# A nanobody against a cupin domain-containing protein

The target, a cupin domain-containing protein from Bacteroidota: MRNLILTIGLFTTLMSGTAYAQQSGVTRTDLQRHTIEAAGYETIQARIDLEPGTSVGMHSHPGEEVIYVLEGIFEYQLEGEDPVILKAGEVLFVPAGKNHSAKNIGAVKASELATYIVRKDKPLLLFKK

The starting nanobody, numbered sequentially along its chain: EVQLVESGGGLVQAGESLRLSCAASGSISTGAIFGWYRQPPGKQREGVAAIDDDDEQFYAESVKGRFAISKANAKNTVYLQMNSLRPEDTAVYYCKVYQGSRDYWGQGTQVTVSS

In silico complex, binder last:
Amino acid sequence: MRNLILTIGLFTTLMSGTAYAQQSGVTRTDLQRHTIEAAGYETIQARIDLEPGTSVGMHSHPGEEVIYVLEGIFEYQLEGEDPVILKAGEVLFVPAGKNHSAKNIGAVKASELATYIVRKDKPLLLFKK
Amino acid sequence: EVQLVESGGGLVQAGESLRLSCAASGSISTGAIFGWYRQPPGKQREGVAAIDDDDEQFYAESVKGRFAISKANAKNTVYLQMNSLRPEDTAVYYCKVYQGSRDYWGQGTQVTVSS
């Protein structure tokens, strides 16, 4: 039996302690969170679901984000770069601190798997004003 | 500026088929994403199908296997073939195109499916 007790405890703490910003048509499902050896970092995985026409505005993370598109059509905008359109099976790397946004530009639900490698002592999302 | 005009709606009986057309005029950019949406009576507009620049098609679960989206690039026209229609498919159907970080909507065409 794997170390489910520790994972469940971390998962429960994540769901309880996560600063979950409710946005219309955007659902964030926390999947796992683990401390990384030395350096004050953790890895976080979440599934982000966007209803058609919804978006997550410009924001950054205190570390890198690795995105794998699960379904639907996303437009990603990294600040200062041209937008990119990605669909299932396609990937995006977001450098630490890079402002970016995501939009569901299709007519059906879009989903991504987001993997973060981020500072433990910082908020996961810092929205640009 | 882009304009979209839907056509092909009407009254049909359950089990019958309809084909909707969406004619686009104006400049259509590379990478444009076309979609069909519908607004059932008394409900919010919902997505039905989408087709991208690579002709990959996407469908809502409620219409998979019954509806088919396609596009004729030479005519800037997008189609929705609706087979095995049900009363719950009754709605105003809208075409949309996304390009240049903007949505452009048609005016809609009514589809009514009687039992």
């Amino acid at each position: 039996m794997r170390n489910l007790i520790l994972t469940i405890g971390l998962f429960t703490t994540l769901m309880s302690g996560t600063a979950y910003a409710q946005q219309s048509g955007v659902t964030r499902t926390d999947l796992q969170r683990h401390t990384i050896e030395a350096a004050g970092y953790e890895t976080i995985q979440a599934r982000i679901d966007l209803e058609p026409g919804t978006s997550v505005g410009m924001h950054s993370h205190p570390g890198e984000e690795v995105i794998y598109v699960l379904e639907g059509i996303f437009e990603y905008q990294l600040e200062g770069e041209d937008p990119v359109i990605l669909k299932a099976g396609e990937v995006l790397f977001v450098p630490a601190g890079k402002n970016h946004s995501a939009k569901n530009i299709g007519a059906v639900k879009a989903s991504e798997l987001a993997t973060y490698i981020v500072r433990k002592d910082k908020p996961l999302l810092l929205f640009k004003k | 500026e882009v304009q979209l005009v839907e056509s092909g709606g009407g009254l049909v009986q359950a089990g019958e088929s309809l084909r909707l057309s969406c004619a686009a005029s104006g400049s259509i950019s590379t990478g444009a994403i076309f979609g069909w949406y519908r607004q059932p009576p008394g409900k919010q507009r919902e997505g039905v199908a989408a087709i991208d620049d690579d002709d990959e098609q996407f469908y809502a679960e409620s219409v998979k296997g019954r509806f088919a989206i396609s596009k004729a690039n030479a005519k800037n026209t997008v189609y929705l073939q609706m087979n095995s229609l049900r009363p719950e498919d009754t709605a105003v159907y809208y075409c949309k195109v996304y390009q240049g970080s903007r949505d452009y909507w048609g005016q809609g065409t009514q589809v009514t499916v009687s039992s």

All structures and binding outcomes here are computed predictions, not measurements.

## CDR2 and CDR3 at the interface

Round 1 gives the binder lysine in place of Ala50, aspartate in place of Phe58 and tyrosine in place of Lys96. It is predicted to be a far weaker hit than the starting design, which remains the reference. No reliable pose emerges. In the reference, Phe58 of CDR2 rests on target Gly72 and Ile73, while the other two residues only graze the target. Trading that ring for a charge may be costly, though the changes cannot be separated.

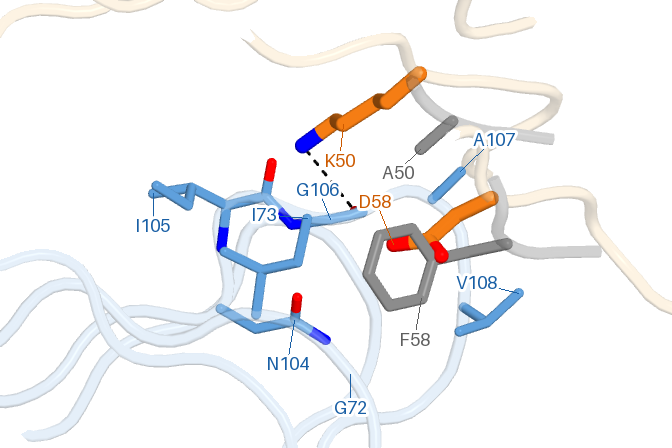
Aspartate in place of Phe58 and lysine in place of Ala50 near target Gly72, Ile73 and Ala107, with old side chains gray, new ones orange and target residues blue. Dashes in these pictures mark polar contacts in a single prediction; the text goes by what most predictions agree on, which may be fewer bonds.

Round 2 puts aspartate in place of Glu56 and histidine in place of Tyr98. This variant is predicted to bind more tightly and becomes the reference. Asp56 keeps the salt bridge to target Lys87 but no longer packs against it. His98, in CDR3, retains the hydrogen bond to target Glu75 and the packing on Ile105, though not the packing on Glu75. Binder Asp103 gains a salt bridge to target Lys103, perhaps because the smaller ring lets the loop settle.

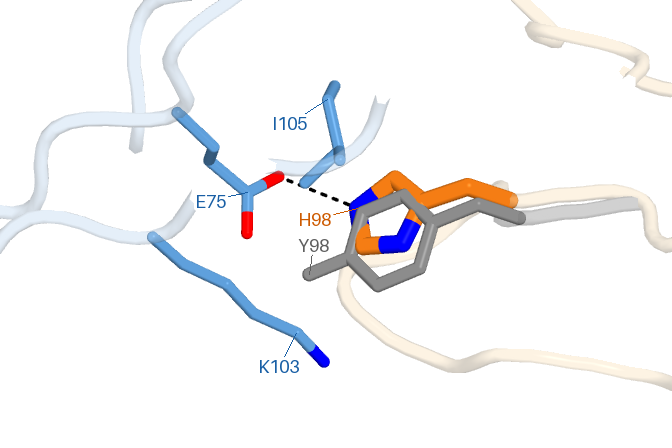
Histidine in place of Tyr98, with target Glu75, Lys103 and Ile105.

Round 3 tries tryptophan in place of Phe58 and valine in place of His98. The predicted result is much poorer binding, and the model cannot place the binder with confidence. Valine's side chain cannot hydrogen-bond to target Glu75, and tryptophan may be too large where Phe58 covers target Gly72, Ile73 and Val108.

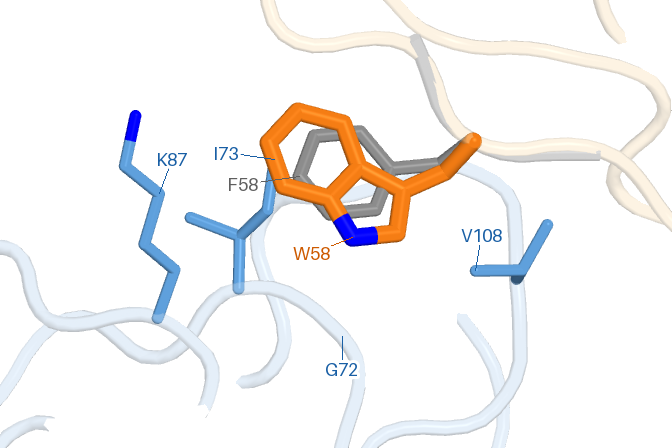
Tryptophan in place of Phe58, overlaid on the reference pose, with target Gly72, Ile73 and Val108.

Round 4, with glutamate in place of Asp56 and tryptophan in place of His98, is classed by the model as strongly affinity-reducing. Again there is no dependable pose. Glutamate already reaches target Lys87 in the starting design, so suspicion falls on the bulkier ring beside target Glu75.

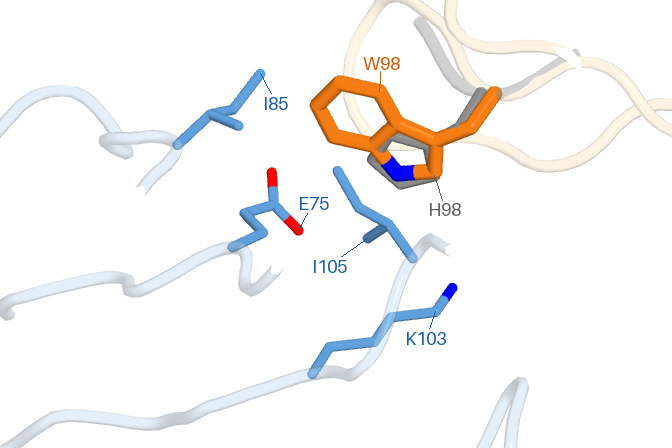
Tryptophan in place of His98, with target Glu75, Ile85 and Ile105.

## CDR1 and the surroundings of target Lys87

In round 5, with alanine in place of Gly31 and arginine in place of Ser101, the binder is expected to bind about as before, and the reference stays. Position 31 loses a faint touch on target Ile85. Arg101 gives up serine's hydrogen bond to target Glu75, instead bonding to Gln77 and lying against Gln77 and Pro83. The exchange appears roughly even.

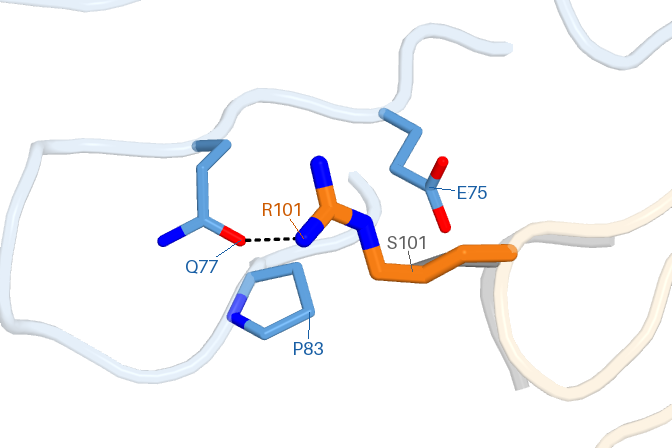
Arginine in place of Ser101, with target Glu75, Gln77 and Pro83.

Round 6 brings phenylalanine in place of Gly31, glutamine in place of Asp54 and tyrosine in place of Asp56. The binder likely ranks below the reference in predicted binding. Both aspartates had paired with target Lys87; now Gln54 merely brushes it and Tyr56 leans against it. Phe31 finds no lasting partner. Neutral side chains seem a poor substitute for carboxylates around this positive charge.

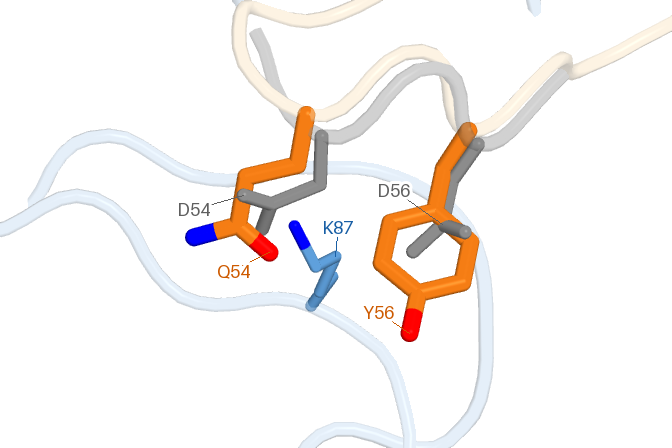
Tyrosine in place of Asp56 and glutamine in place of Asp54, with target Lys87.

Round 7 combines lysine in place of Gly35, alanine in place of Phe58, phenylalanine in place of Tyr59 and asparagine in place of Asp103. It makes a far weaker predicted hit, with no trustworthy pose. The changes remove the ring over target Ile73 and the charge facing target Lys103, and add a long side chain near target Ala107. Any of these could be responsible.

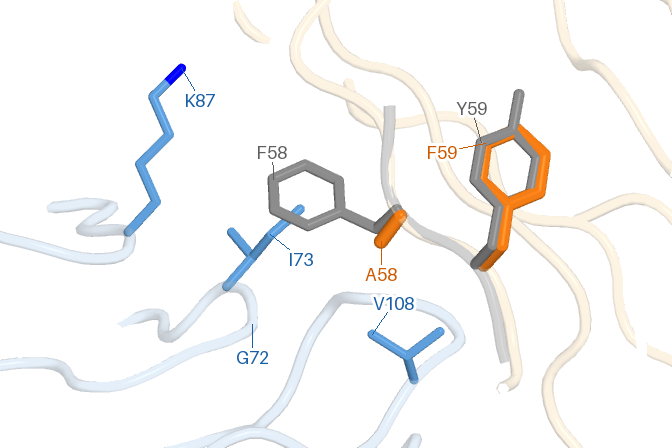
Alanine in place of Phe58 and phenylalanine in place of Tyr59, overlaid on the reference pose, with target Gly72, Ile73 and Val108.

Round 8 has lysine in place of Gly31 and tyrosine in place of Phe58. The model has this variant binding more tightly, and it becomes the reference. Tyr58 covers the same target residues as phenylalanine, and Lys31 makes no stable contact. Around target Lys87, binder Asp52 gains packing and Asp53 a salt bridge, while Asp56 loses its own. These shifts do not clearly explain the gain.

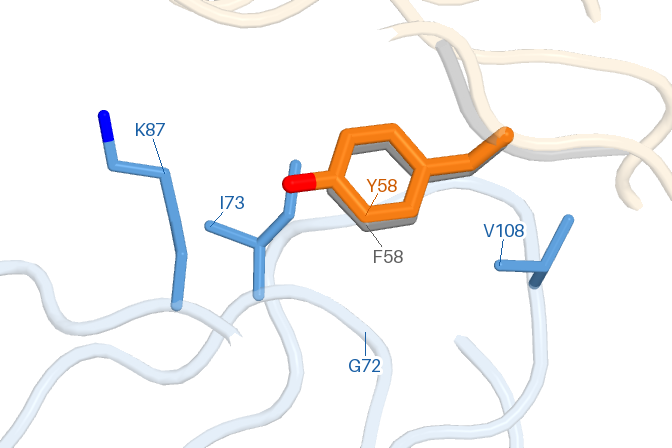
Tyrosine in place of Phe58, with the old binder overlaid on the new pose, beside target Gly72, Ile73 and Val108.

## Loop positions in CDR3 and CDR1

Round 9 uses threonine in place of Gln99, asparagine in place of Gly100 and leucine in place of Arg102. The upshot is improved predicted binding, and all three carry forward. None holds a steady target contact before or after, so the effect is probably indirect, through the shape of CDR3. Binder Ile33 now reaches target Ile105, and His98 packs against target Glu75. At target Lys87, the previous round's shifts reverse.

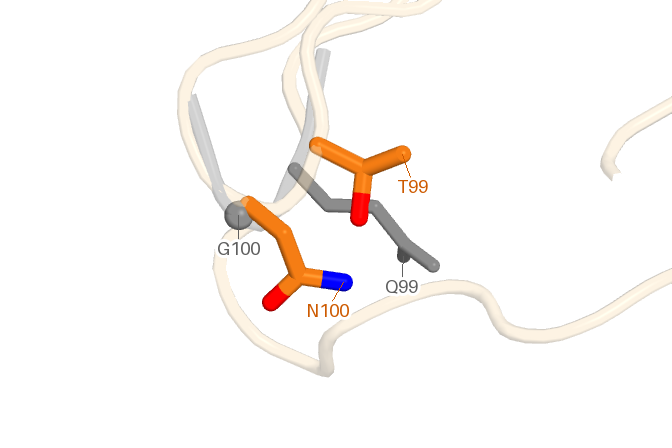
Threonine in place of Gln99 and asparagine in place of Gly100, with no target residue close enough to draw.

Round 10 introduces leucine in place of Ile28, serine in place of Thr30, valine in place of Ile33 and glycine in place of Asp53. The set is predicted to enhance affinity and becomes the reference. Only position 33 sits steadily on the target, and valine meets the same hydrophobic Ile73 and Ile105 as isoleucine did. The contacts leave the improvement unexplained.

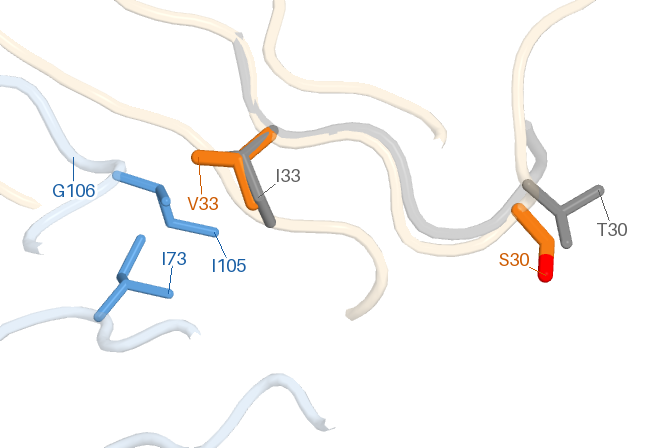
Valine in place of Ile33 and serine in place of Thr30, with target Ile73, Ile105 and Gly106.

## The surface around target Ile73 and Ile105

Once round 11 puts threonine in place of Gln57, phenylalanine in place of Tyr58 and tryptophan in place of His98, the binder is expected to bind far more loosely. Position 57 stays off the target, and Phe58 keeps tyrosine's partners. Trp98 preserves histidine's contacts and adds target Ile85. Binder Lys31 also reaches target Ile85, Tyr37 meets target Pro52, and Val48 forms a backbone hydrogen bond with target Ala107. Extra contacts evidently need not mean a better fit.

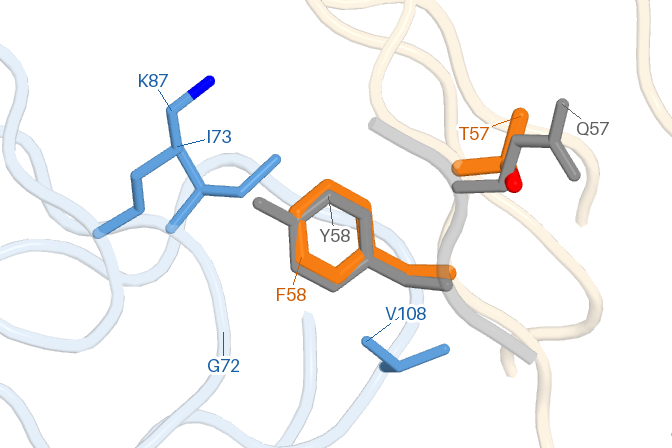
Phenylalanine in place of Tyr58 and threonine in place of Gln57, with target Gly72, Ile73 and Val108.

Round 12 carries phenylalanine in place of both Val33 and Ala50, histidine in place of Asp56 and asparagine in place of Tyr58. Its predicted binding ranks far below the reference, and the pose changes. Phe33 adds target Ile85, Phe50 moves from target Ala107 to Ile105, and Asn58 also lands on Ile105. His56 lies on target Ala107, its position's salt bridge to Lys87 gone. The larger side chains may not fit the earlier arrangement.

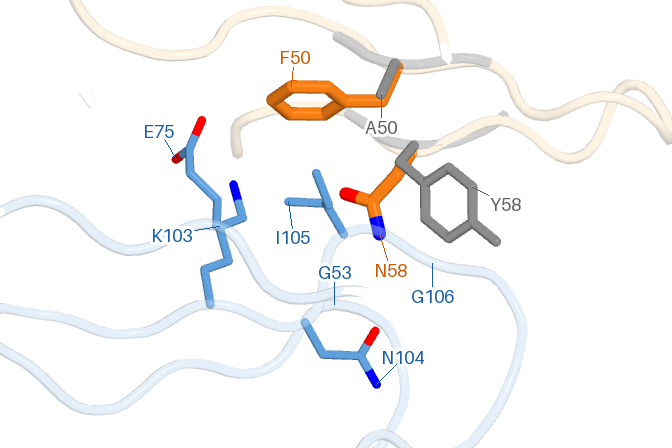
Asparagine in place of Tyr58 and phenylalanine in place of Ala50, with the old binder overlaid on the new pose, near target Asn104, Ile105 and Gly106.

Round 13 takes only phenylalanine in place of Tyr58 and tryptophan in place of His98, and is a far weaker predicted hit. The contacts match those of round 11, so that loss does not require Thr57. Tryptophan at 98 has now accompanied a large drop three times, which suggests that it is too bulky, although Phe58 is present each time too.

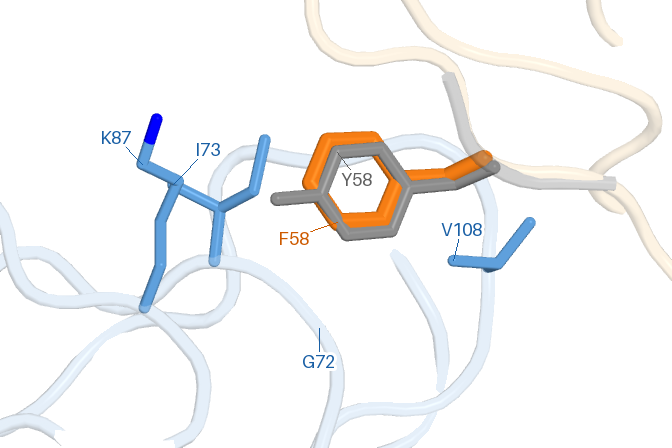
Phenylalanine in place of Tyr58, with target Gly72, Ile73 and Val108.

Round 14, with serine in place of Asp54 and lysine in place of Tyr58, is predicted to bind less tightly than the reference. Ser54 offers target Lys87 a hydrogen bond instead of a salt bridge. Lys58 keeps target Val108 but leaves Gly72 and Ile73. Binder Ala50 gains target Gly106, apparently too little to compensate.

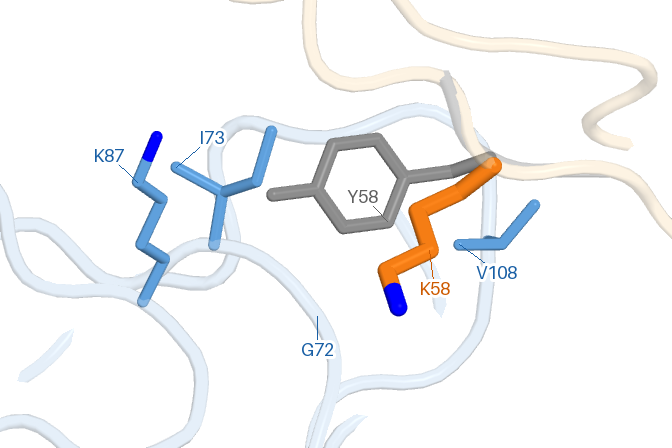
Lysine in place of Tyr58, with target Gly72, Ile73 and Val108.

Round 15 sets methionine in place of Val33, phenylalanine in place of Tyr58 and glycine in place of Tyr59. The prediction is much poorer binding. Met33 extends to target Gly106, Phe58 slips off target Ile73, and position 59 still only skims target Val108. The longer methionine may displace the ring, or glycine may loosen the strand supporting it.

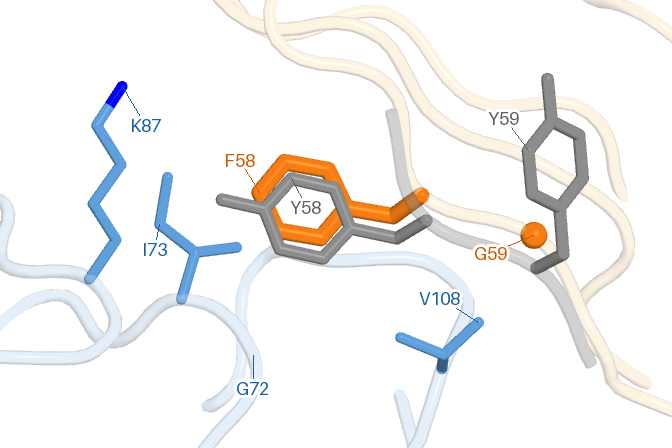
Phenylalanine in place of Tyr58 and glycine in place of Tyr59, with target Gly72, Ile73 and Val108.

## Position 96 and the target backbone

Round 16 has serine in place of Asp52 and tyrosine in place of Lys96, a pair computed to reduce affinity. Ser52 loses the salt bridge to target Lys87 and only grazes Ile73. Tyr96 keeps lysine's hydrogen bond to the backbone of target Ile105 and adds packing there. The Tyr37 and Val48 contacts of round 11 return, as does the Ala50 contact of round 14. The missing charge pair is the likelier cause.

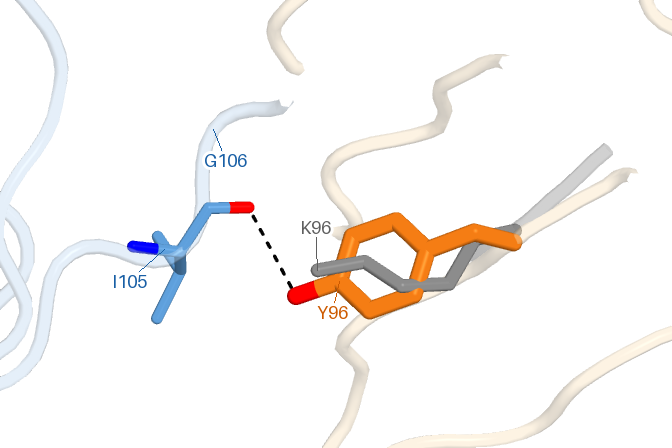
Tyrosine in place of Lys96, with target Ile105 and Gly106.

With round 17's lysine in place of Tyr58, phenylalanine in place of Tyr59, glutamate in place of Lys96 and asparagine in place of Ser101, the binder is expected to bind more loosely. Lys58 keeps tyrosine's partners this time, Phe59 still skims target Val108, and Asn101 preserves the bond to target Glu75. Glu96 loses the hydrogen bond to the target's Ile105 backbone, plausibly because a carboxylate cannot donate one. The added contacts of binder Tyr37, Val48 and Ala50 recur without rescuing the design.

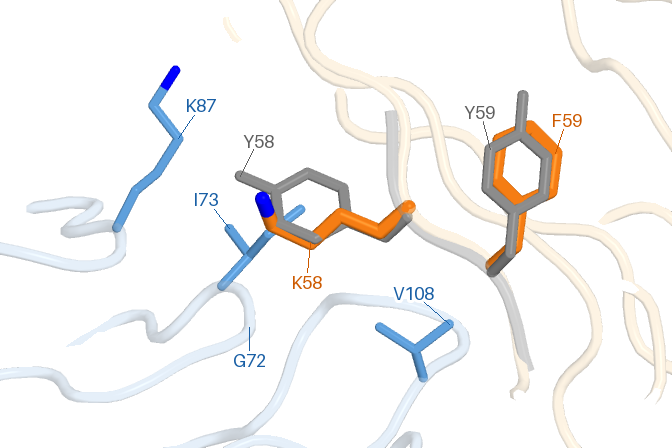
Lysine in place of Tyr58 and phenylalanine in place of Tyr59, with target Gly72, Ile73 and Val108.

## The whole interface

The best design is that of round 10, which also carries the changes of rounds 2, 8 and 9. It has a confidently modelled interface and is predicted to bind far better than the start.

Its sequence: EVQLVESGGGLVQAGESLRLSCAASGSLSSKAVFGWYRQPPGKQREGVAAIDGDDDQYYAESVKGRFAISKANAKNTVYLQMNSLRPEDTAVYYCKVHTNSLDYWGQGTQVTVSS

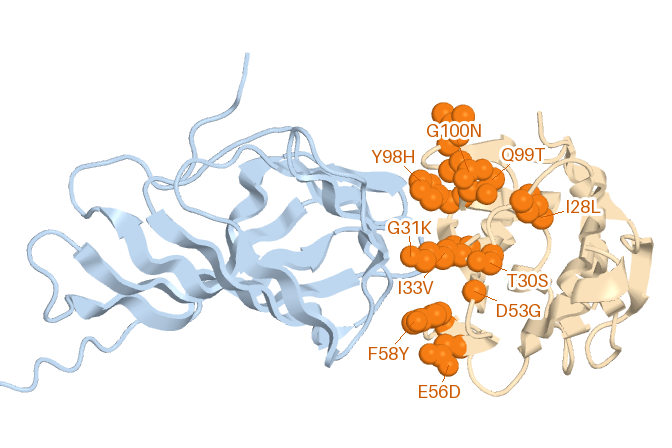
The final complex, with the target pale blue, the binder pale orange and side chains that differ from the start as orange spheres.

Since every round combines changes, the preferences at single positions are inferences. The predictions favor acidic side chains at binder positions 52, 54 and 56 around target Lys87, and at 103 facing target Lys103. They favor tyrosine at 58 over target Gly72, Ile73 and Val108, a compact hydrophobic residue at 33 against target Ile73 and Ile105, and a small one at 50 beside target Ala107. Histidine at 98 and serine at 101 suit target Glu75, although arginine at 101 appears tolerated. Lys96 and framework Tyr37 supply hydrogen bonds to the target backbone at Ile105 and Gly106.

The predictions argue against neutralizing the acidic cluster, replacing the ring at 58 with a small or charged side chain, putting an acid at 96, or adding bulk at 33, 50 or 98.